User: The target is CutA, a divalent-cation tolerance protein from Campylobacterota: MKVSDYCTITTTTDNQENVELITQTLLQKELAACVQTSSIESSYRWRGKIITSKEIRLDIKTKVSLFDEVKEAIEALHTYDVPEILMIKIDAASHNYLHWIDDETVKPHYTETVTDALLQKL

The starting nanobody, numbered sequentially, is: EVQLVESGGGLVQPGGSLRLSCAASGVTFGPSIMGWFRQAPGKGREFVATHFSRDDGDRTNYADSVKGRFTISRDNAGNSVYLQMNSLRAEDTAVYYCLFLPFGSDEERRLGYYWGQGTQVTVSS

The predicted pose of the binder on its target:
Amino acid sequence: MKVSDYCTITTTTDNQENVELITQTLLQKELAACVQTSSIESSYRWRGKIITSKEIRLDIKTKVSLFDEVKEAIEALHTYDVPEILMIKIDAASHNYLHWIDDETVKPHYTETVTDALLQKL
Amino acid sequence: EVQLVESGGGLVQPGGSLRLSCAASGVTFGPSIMGWFRQAPGKGREFVATHFSRDDGDRTNYADSVKGRFTISRDNAGNSVYLQMNSLRAEDTAVYYCLFLPFGSDEERRLGYYWGQGTQVTVSS
Repeated sequence: MKVSDYCTITTTTDNQENVELITQTLLQKELAACVQTSSIESSYRWRGKIITSKEIRLDIKTKVSLFDEVKEAIEALHTYDVPEILMIKIDAASHNYLHWIDDETVKPHYTETVTDALLQKL
Repeated sequence: EVQLVESGGGLVQPGGSLRLSCAASGVTFGPSIMGWFRQAPGKGREFVATHFSRDDGDRTNYADSVKGRFTISRDNAGNSVYLQMNSLRAEDTAVYYCLFLPFGSDEERRLGYYWGQGTQVTVSS
């Protein structure tokens, strides 16, 4: 596989319980090989003021082909109305690391049936 | 097809108790997470509690705002999860939604994210 078939997906949340729920779901459903967390401060404009808040950033190591399934998992479980979900493709990596990502993730074969089930529950 | 039905909501005074139930149908149990989120009017949804059924021991998690007051439990034989809510406060007023996340190798379990229709809890004097 090419290095550009692999990515990091980022999302952020404001509570540790949401981190655990998202992390366990992605790993148990084999949608990610690894979820890494870091404590961050986010500054942004809200209602005409600049505010700063503490958040937790999740860095999700996976394949580009799994982005839609990872996005659906985050949207289903996240507490924000509009969560950050960004994909960053990998330009270079060690081959053994990429093979490990393949070994720990499911091959994509998603159909429109899964999308319908998610829409029904939302 | 998987369906979740929440029950047990209602009107209660501050300091009171309620027990929520969520019954799952259309699914065979296995490793899974069941739990509760809640949403008050005009706010985003909030994590409340989860029960993760595992081969090597079950795990529960609670939002800080409910620790010591709420207890999640699960009837694996009946595909049901319960939330015992004690010492209720006005800020607990919300619609409570049951969540079911099955895990396993088949597509239904791997891709399933199931939510109930919600049950209203109102804490008011």

Advisor: The structures here are modeled, so every effect on binding is a prediction rather than a measurement.

User: What does p.Arg59Val do in the nanobody's CDR2?

Advisor: Predicted binding is improved, and this becomes the baseline. Arg59 forms a salt bridge with target Glu20, whereas valine makes no lasting contact. The bridge seems dispensable, but the contacts don't explain the gain.

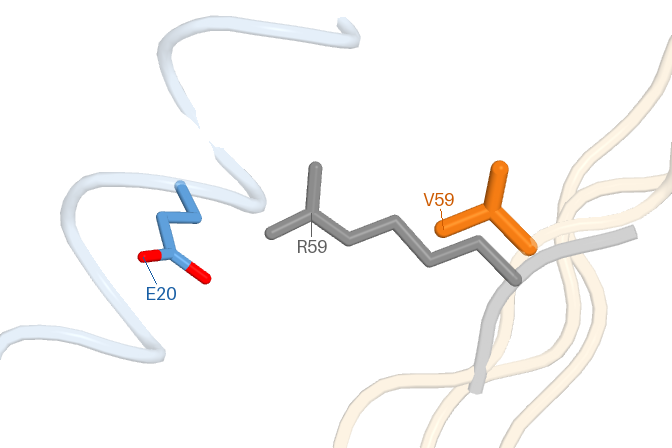
The p.Arg59Val change near target Glu20, with the old side chain gray, the new one orange and target residues blue. Each close-up shows one of several predicted models, with close polar atoms joined by dashes; a bond that most other predictions lack is treated as absent in the text.

User: And p.Leu101Lys, in CDR3?

Advisor: Predicted binding is sharply reduced. Leucine rests against target Thr25 and Leu77, while the lysine variant has no reliable placement. That largely nonpolar spot probably resists burying a charge.

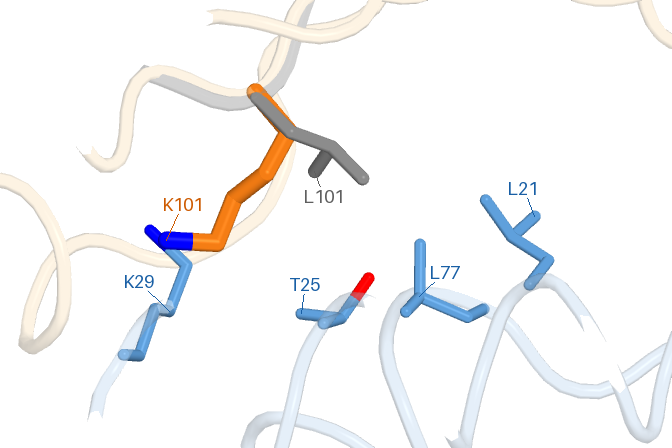
The p.Leu101Lys variant overlaid on the baseline pose, near target Leu21, Thr25 and Leu77.

User: How does p.Gly112Asn fare, further along CDR3?

Advisor: It reduces predicted binding. The glycine backbone hydrogen-bonds to target Lys29, which asparagine only grazes, and nanobody Phe47 loses contact with target Leu21. A side chain here may disturb the loop's shape.

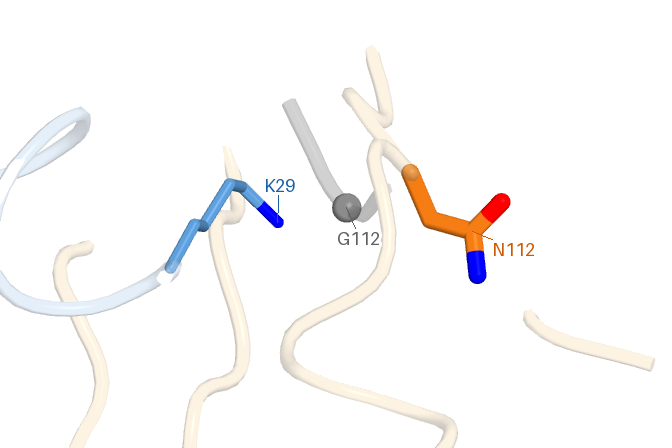
The p.Gly112Asn change beside target Lys29.

User: What about p.Gly112Ile?

Advisor: Predicted binding is greatly reduced, and the complex cannot be modeled with confidence. Both polar and nonpolar replacements do worse, suggesting that the bond to target Lys29 depends on glycine's smallness or flexibility. Gly112 stays.

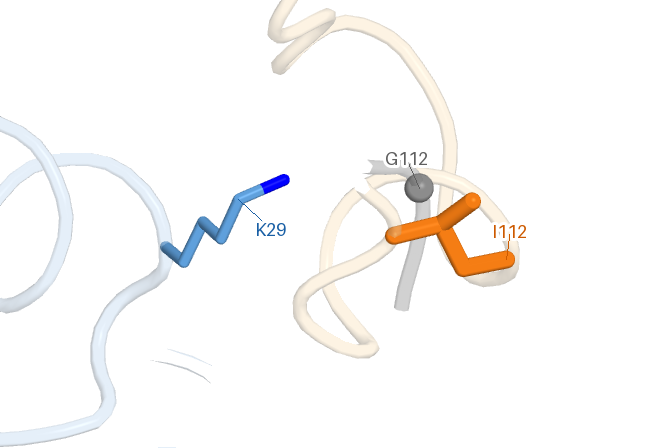
The p.Gly112Ile variant superimposed on the baseline pose, beside target Lys29.

User: What happens with p.Phe52His + p.Arg110Trp?

Advisor: The pair strongly reduces predicted binding, leaving no dependable model. In the baseline, CDR2's Phe52 lies against target Gln28. CDR3's Arg110 bonds through its backbone to target Lys29, touches Leu31 and Val106, and pairs with Glu69. Tryptophan cannot supply that charge, though either change could be responsible.

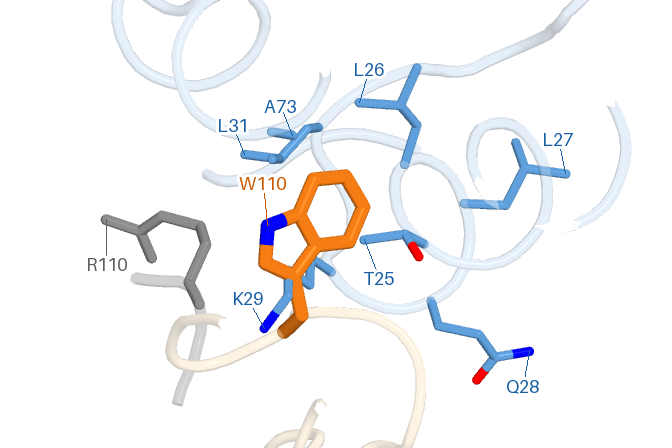
The p.Arg110Trp change overlaid on the baseline pose, near target Gln28, Lys29 and Leu31.

User: And p.Leu101Val + p.Tyr113Ile, both in CDR3?

Advisor: Together they improve predicted binding, and both enter the baseline. Val101 keeps target Thr25 but gives up Leu77. Ile113 makes the opposite trade, while retaining tyrosine's contacts with target Lys29, Ala73 and Ala76. Nanobody Leu99 also gains contact with target Leu21 as Phe47 loses it. The branched side chains may fit these helices better, but neither can be credited alone.

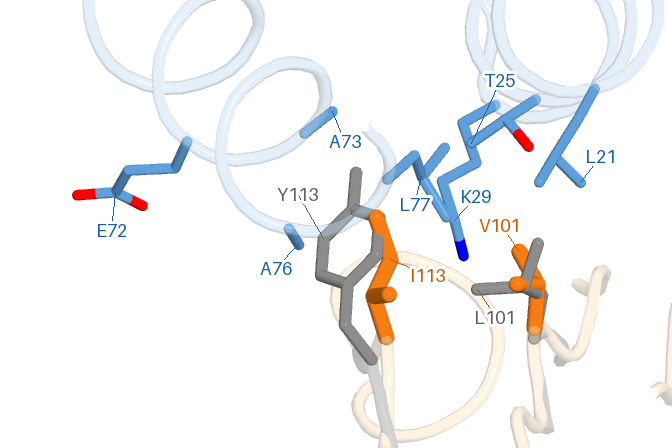
The p.Leu101Val + p.Tyr113Ile changes among target Thr25, Lys29, Ala73, Ala76 and Leu77.

User: What comes of p.Ser105Asp?

Advisor: Predicted binding is essentially unchanged, so serine stays. Neither side chain holds a contact with the target at this CDR3 position, which probably explains why the added charge matters little.

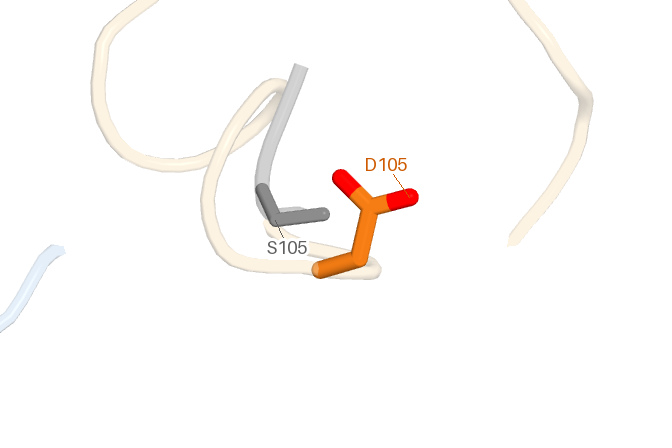
The p.Ser105Asp change, with no target residue near enough to show.

User: How about p.Ile113Gln?

Advisor: Here predicted binding is heavily reduced. Glutamine still reaches target Lys29 and Ala73 but loses Ala76 and Leu77, a hydrophobic patch that likely suits an amide poorly. New contacts from nanobody Arg110 to target Val106 and nanobody Leu111 to target Glu69 don't compensate.

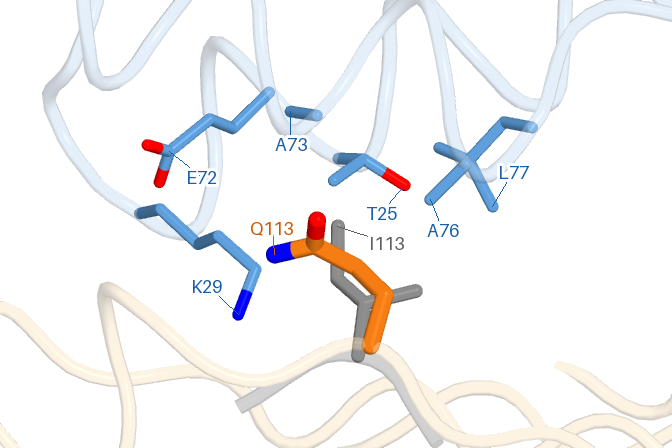
The p.Ile113Gln change near target Lys29, Ala73, Ala76 and Leu77.

User: What does p.Leu111Tyr do in CDR3?

Advisor: This round improves predicted binding and sets a new baseline. Leucine only brushes target Lys29 and Glu69, whereas tyrosine settles against Leu31 and Glu69. Nanobody Arg110 now bonds to the backbone of target Lys29 instead of using its own backbone, forms a salt bridge with Glu30 and contacts Val106. The ring may both cover more surface and help position its neighbor.

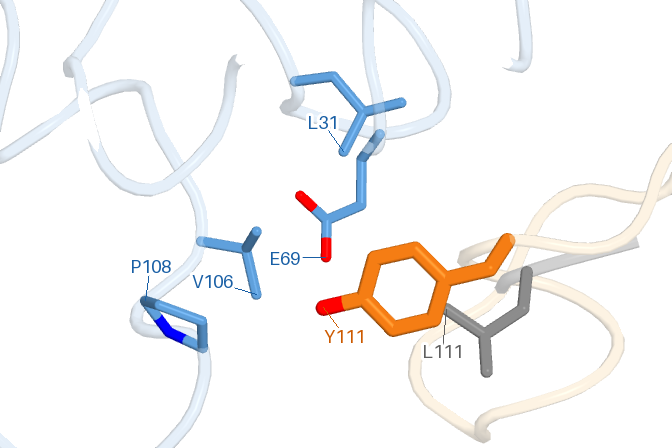
The p.Leu111Tyr change near target Leu31, Glu69 and Val106.

User: And p.Arg110Gly?

Advisor: Predicted binding is markedly reduced. Arginine's links to target Lys29, Glu30 and Val106 disappear, and glycine scarcely reaches Lys29. Nanobody Arg45, Phe52 and Phe103 each lose a contact too, while Gly104, Ser105 and Ile113 each gain one. The long, charged side chain appears to anchor the wider interface.

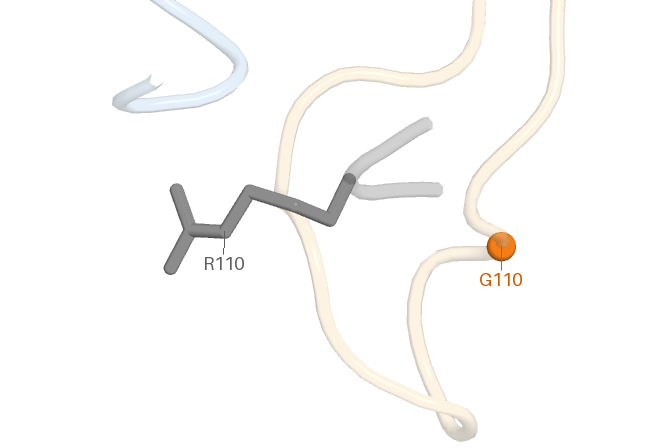
The p.Arg110Gly change, with the old binder overlaid on the new pose and no target residue close enough to draw.

User: What is the effect of p.Val101Ala?

Advisor: Predicted binding is reduced. Alanine loses valine's contact with target Thr25 and only skims Lys29. Nanobody Phe103 also leaves Thr25, although Trp115 gains contact with target Ala76. Alanine is probably too small to fill the space, so valine remains.

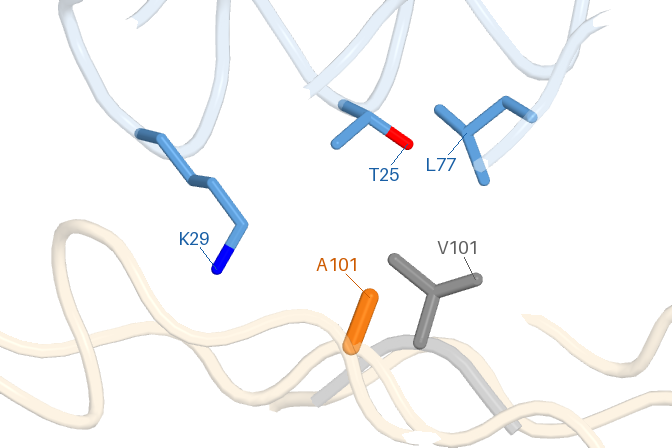
The p.Val101Ala change near target Thr25, Lys29 and Leu77.

User: What about p.Phe103Ala + p.Tyr111Asn?

Advisor: The result is much reduced predicted binding. CDR3's Phe103 covers target Thr25, Gln28 and Lys29, while alanine hardly meets Gln28. Asn111 gives up tyrosine's close fit with target Leu31 and Glu69, and nanobody Arg110 loses its bonds to target Lys29 and Glu30. Removing either ring could contribute.

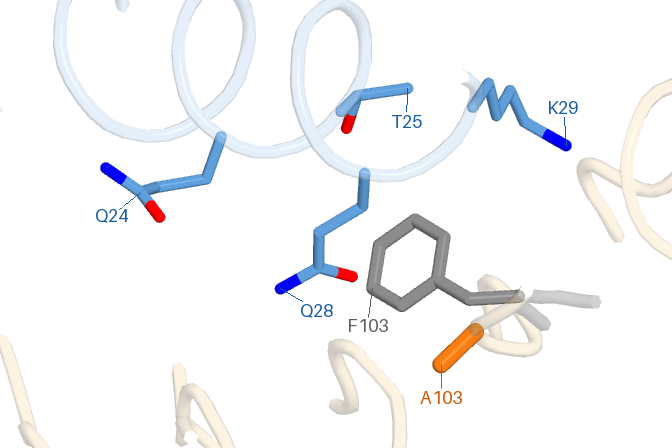
The p.Phe103Ala change beside target Thr25, Gln28 and Lys29.

User: How does p.Ile33Pro + p.Tyr111Phe turn out?

Advisor: Predicted binding is substantially reduced. In CDR1, proline loses isoleucine's contact with target Leu21, and nanobody Phe52 leaves target Gln28. Phe111 still lies against target Leu31 and Glu69, yet nanobody Arg110 loses the same two bonds. This round cannot separate the proline's effect from that of the missing hydroxyl.

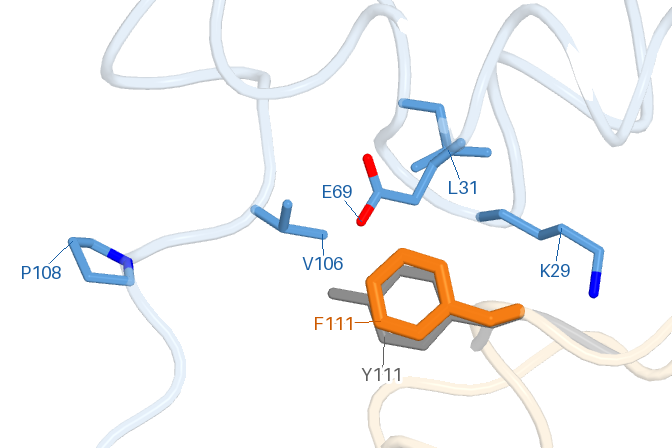
The p.Tyr111Phe change near target Leu31 and Glu69.

User: And p.Pro102Glu + p.Tyr111Trp?

Advisor: These reduce predicted binding severely, with no trustworthy arrangement of the complex. In the baseline, Pro102's backbone bonds to target Lys29, and Tyr111 sits against target Leu31 and Glu69. Losing proline's rigidity or enlarging the ring might upset CDR3, but the cause is unresolved.

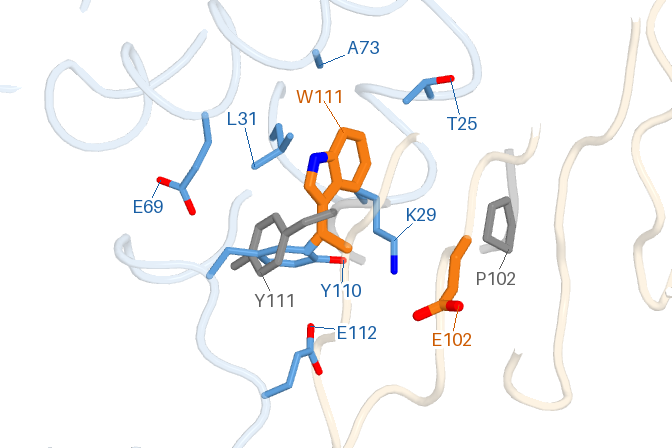
The p.Pro102Glu + p.Tyr111Trp variant overlaid on the baseline pose, near target Lys29, Leu31 and Glu69.

User: What does p.Tyr111Gln do?

Advisor: It leaves predicted binding reduced. Glutamine loses tyrosine's contacts with target Leu31 and Glu69 and makes only glancing contact with Lys29. Nanobody Arg110 again loses both bonds, and Ile113 parts from target Lys29. Polarity alone seems unable to replace tyrosine.

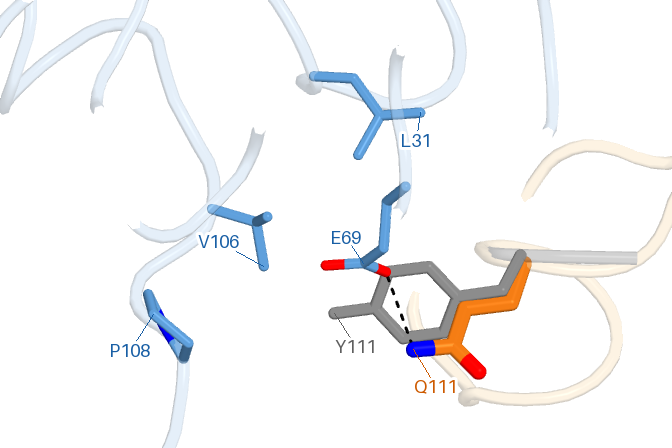
The p.Tyr111Gln change near target Leu31, Glu69 and Val106.

User: Which design is best overall?

Advisor: The baseline carrying p.Arg59Val + p.Leu101Val + p.Leu111Tyr + p.Tyr113Ile has a confidently modeled interface and greatly improved predicted binding over the start: EVQLVESGGGLVQPGGSLRLSCAASGVTFGPSIMGWFRQAPGKGREFVATHFSRDDGDVTNYADSVKGRFTISRDNAGNSVYLQMNSLRAEDTAVYYCLFVPFGSDEERRYGIYWGQGTQVTVSS

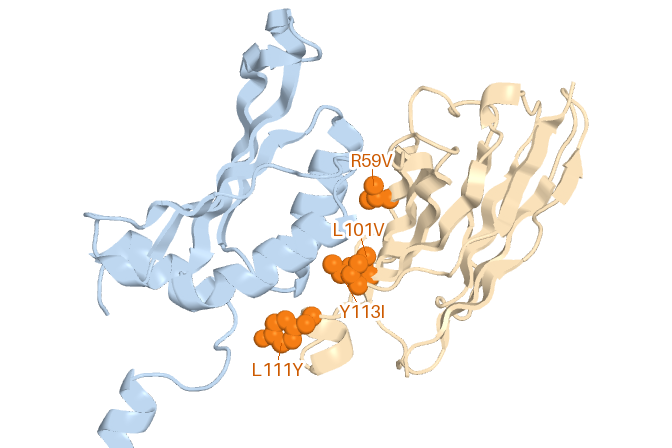
The final complex, with the target pale blue, the nanobody pale orange and the changed side chains as orange spheres.

User: What does this target want from a binder?

Advisor: The predictions favor nonpolar cover for the target's helices, with hydrogen bonds around its Lys29. Nanobody Ile33, Phe37 and Leu99 meet target Leu21, while Phe52 and Phe103 cover target Gln28. Compact hydrophobic side chains suit nanobody Val101, against target Thr25, and Ile113, against target Ala73, Ala76 and Leu77.

In CDR3, the models prefer glycine at 112 for its backbone bond, tyrosine at 111 against target Leu31 and Glu69, and arginine at 110 to engage target Lys29 and Glu30. Nanobody position 59 needs no salt bridge, and 105 tolerates aspartate. The predictions argue against lysine or alanine at 101, glutamine at 111 or 113, bulk at 112, and removing Arg110's side chain.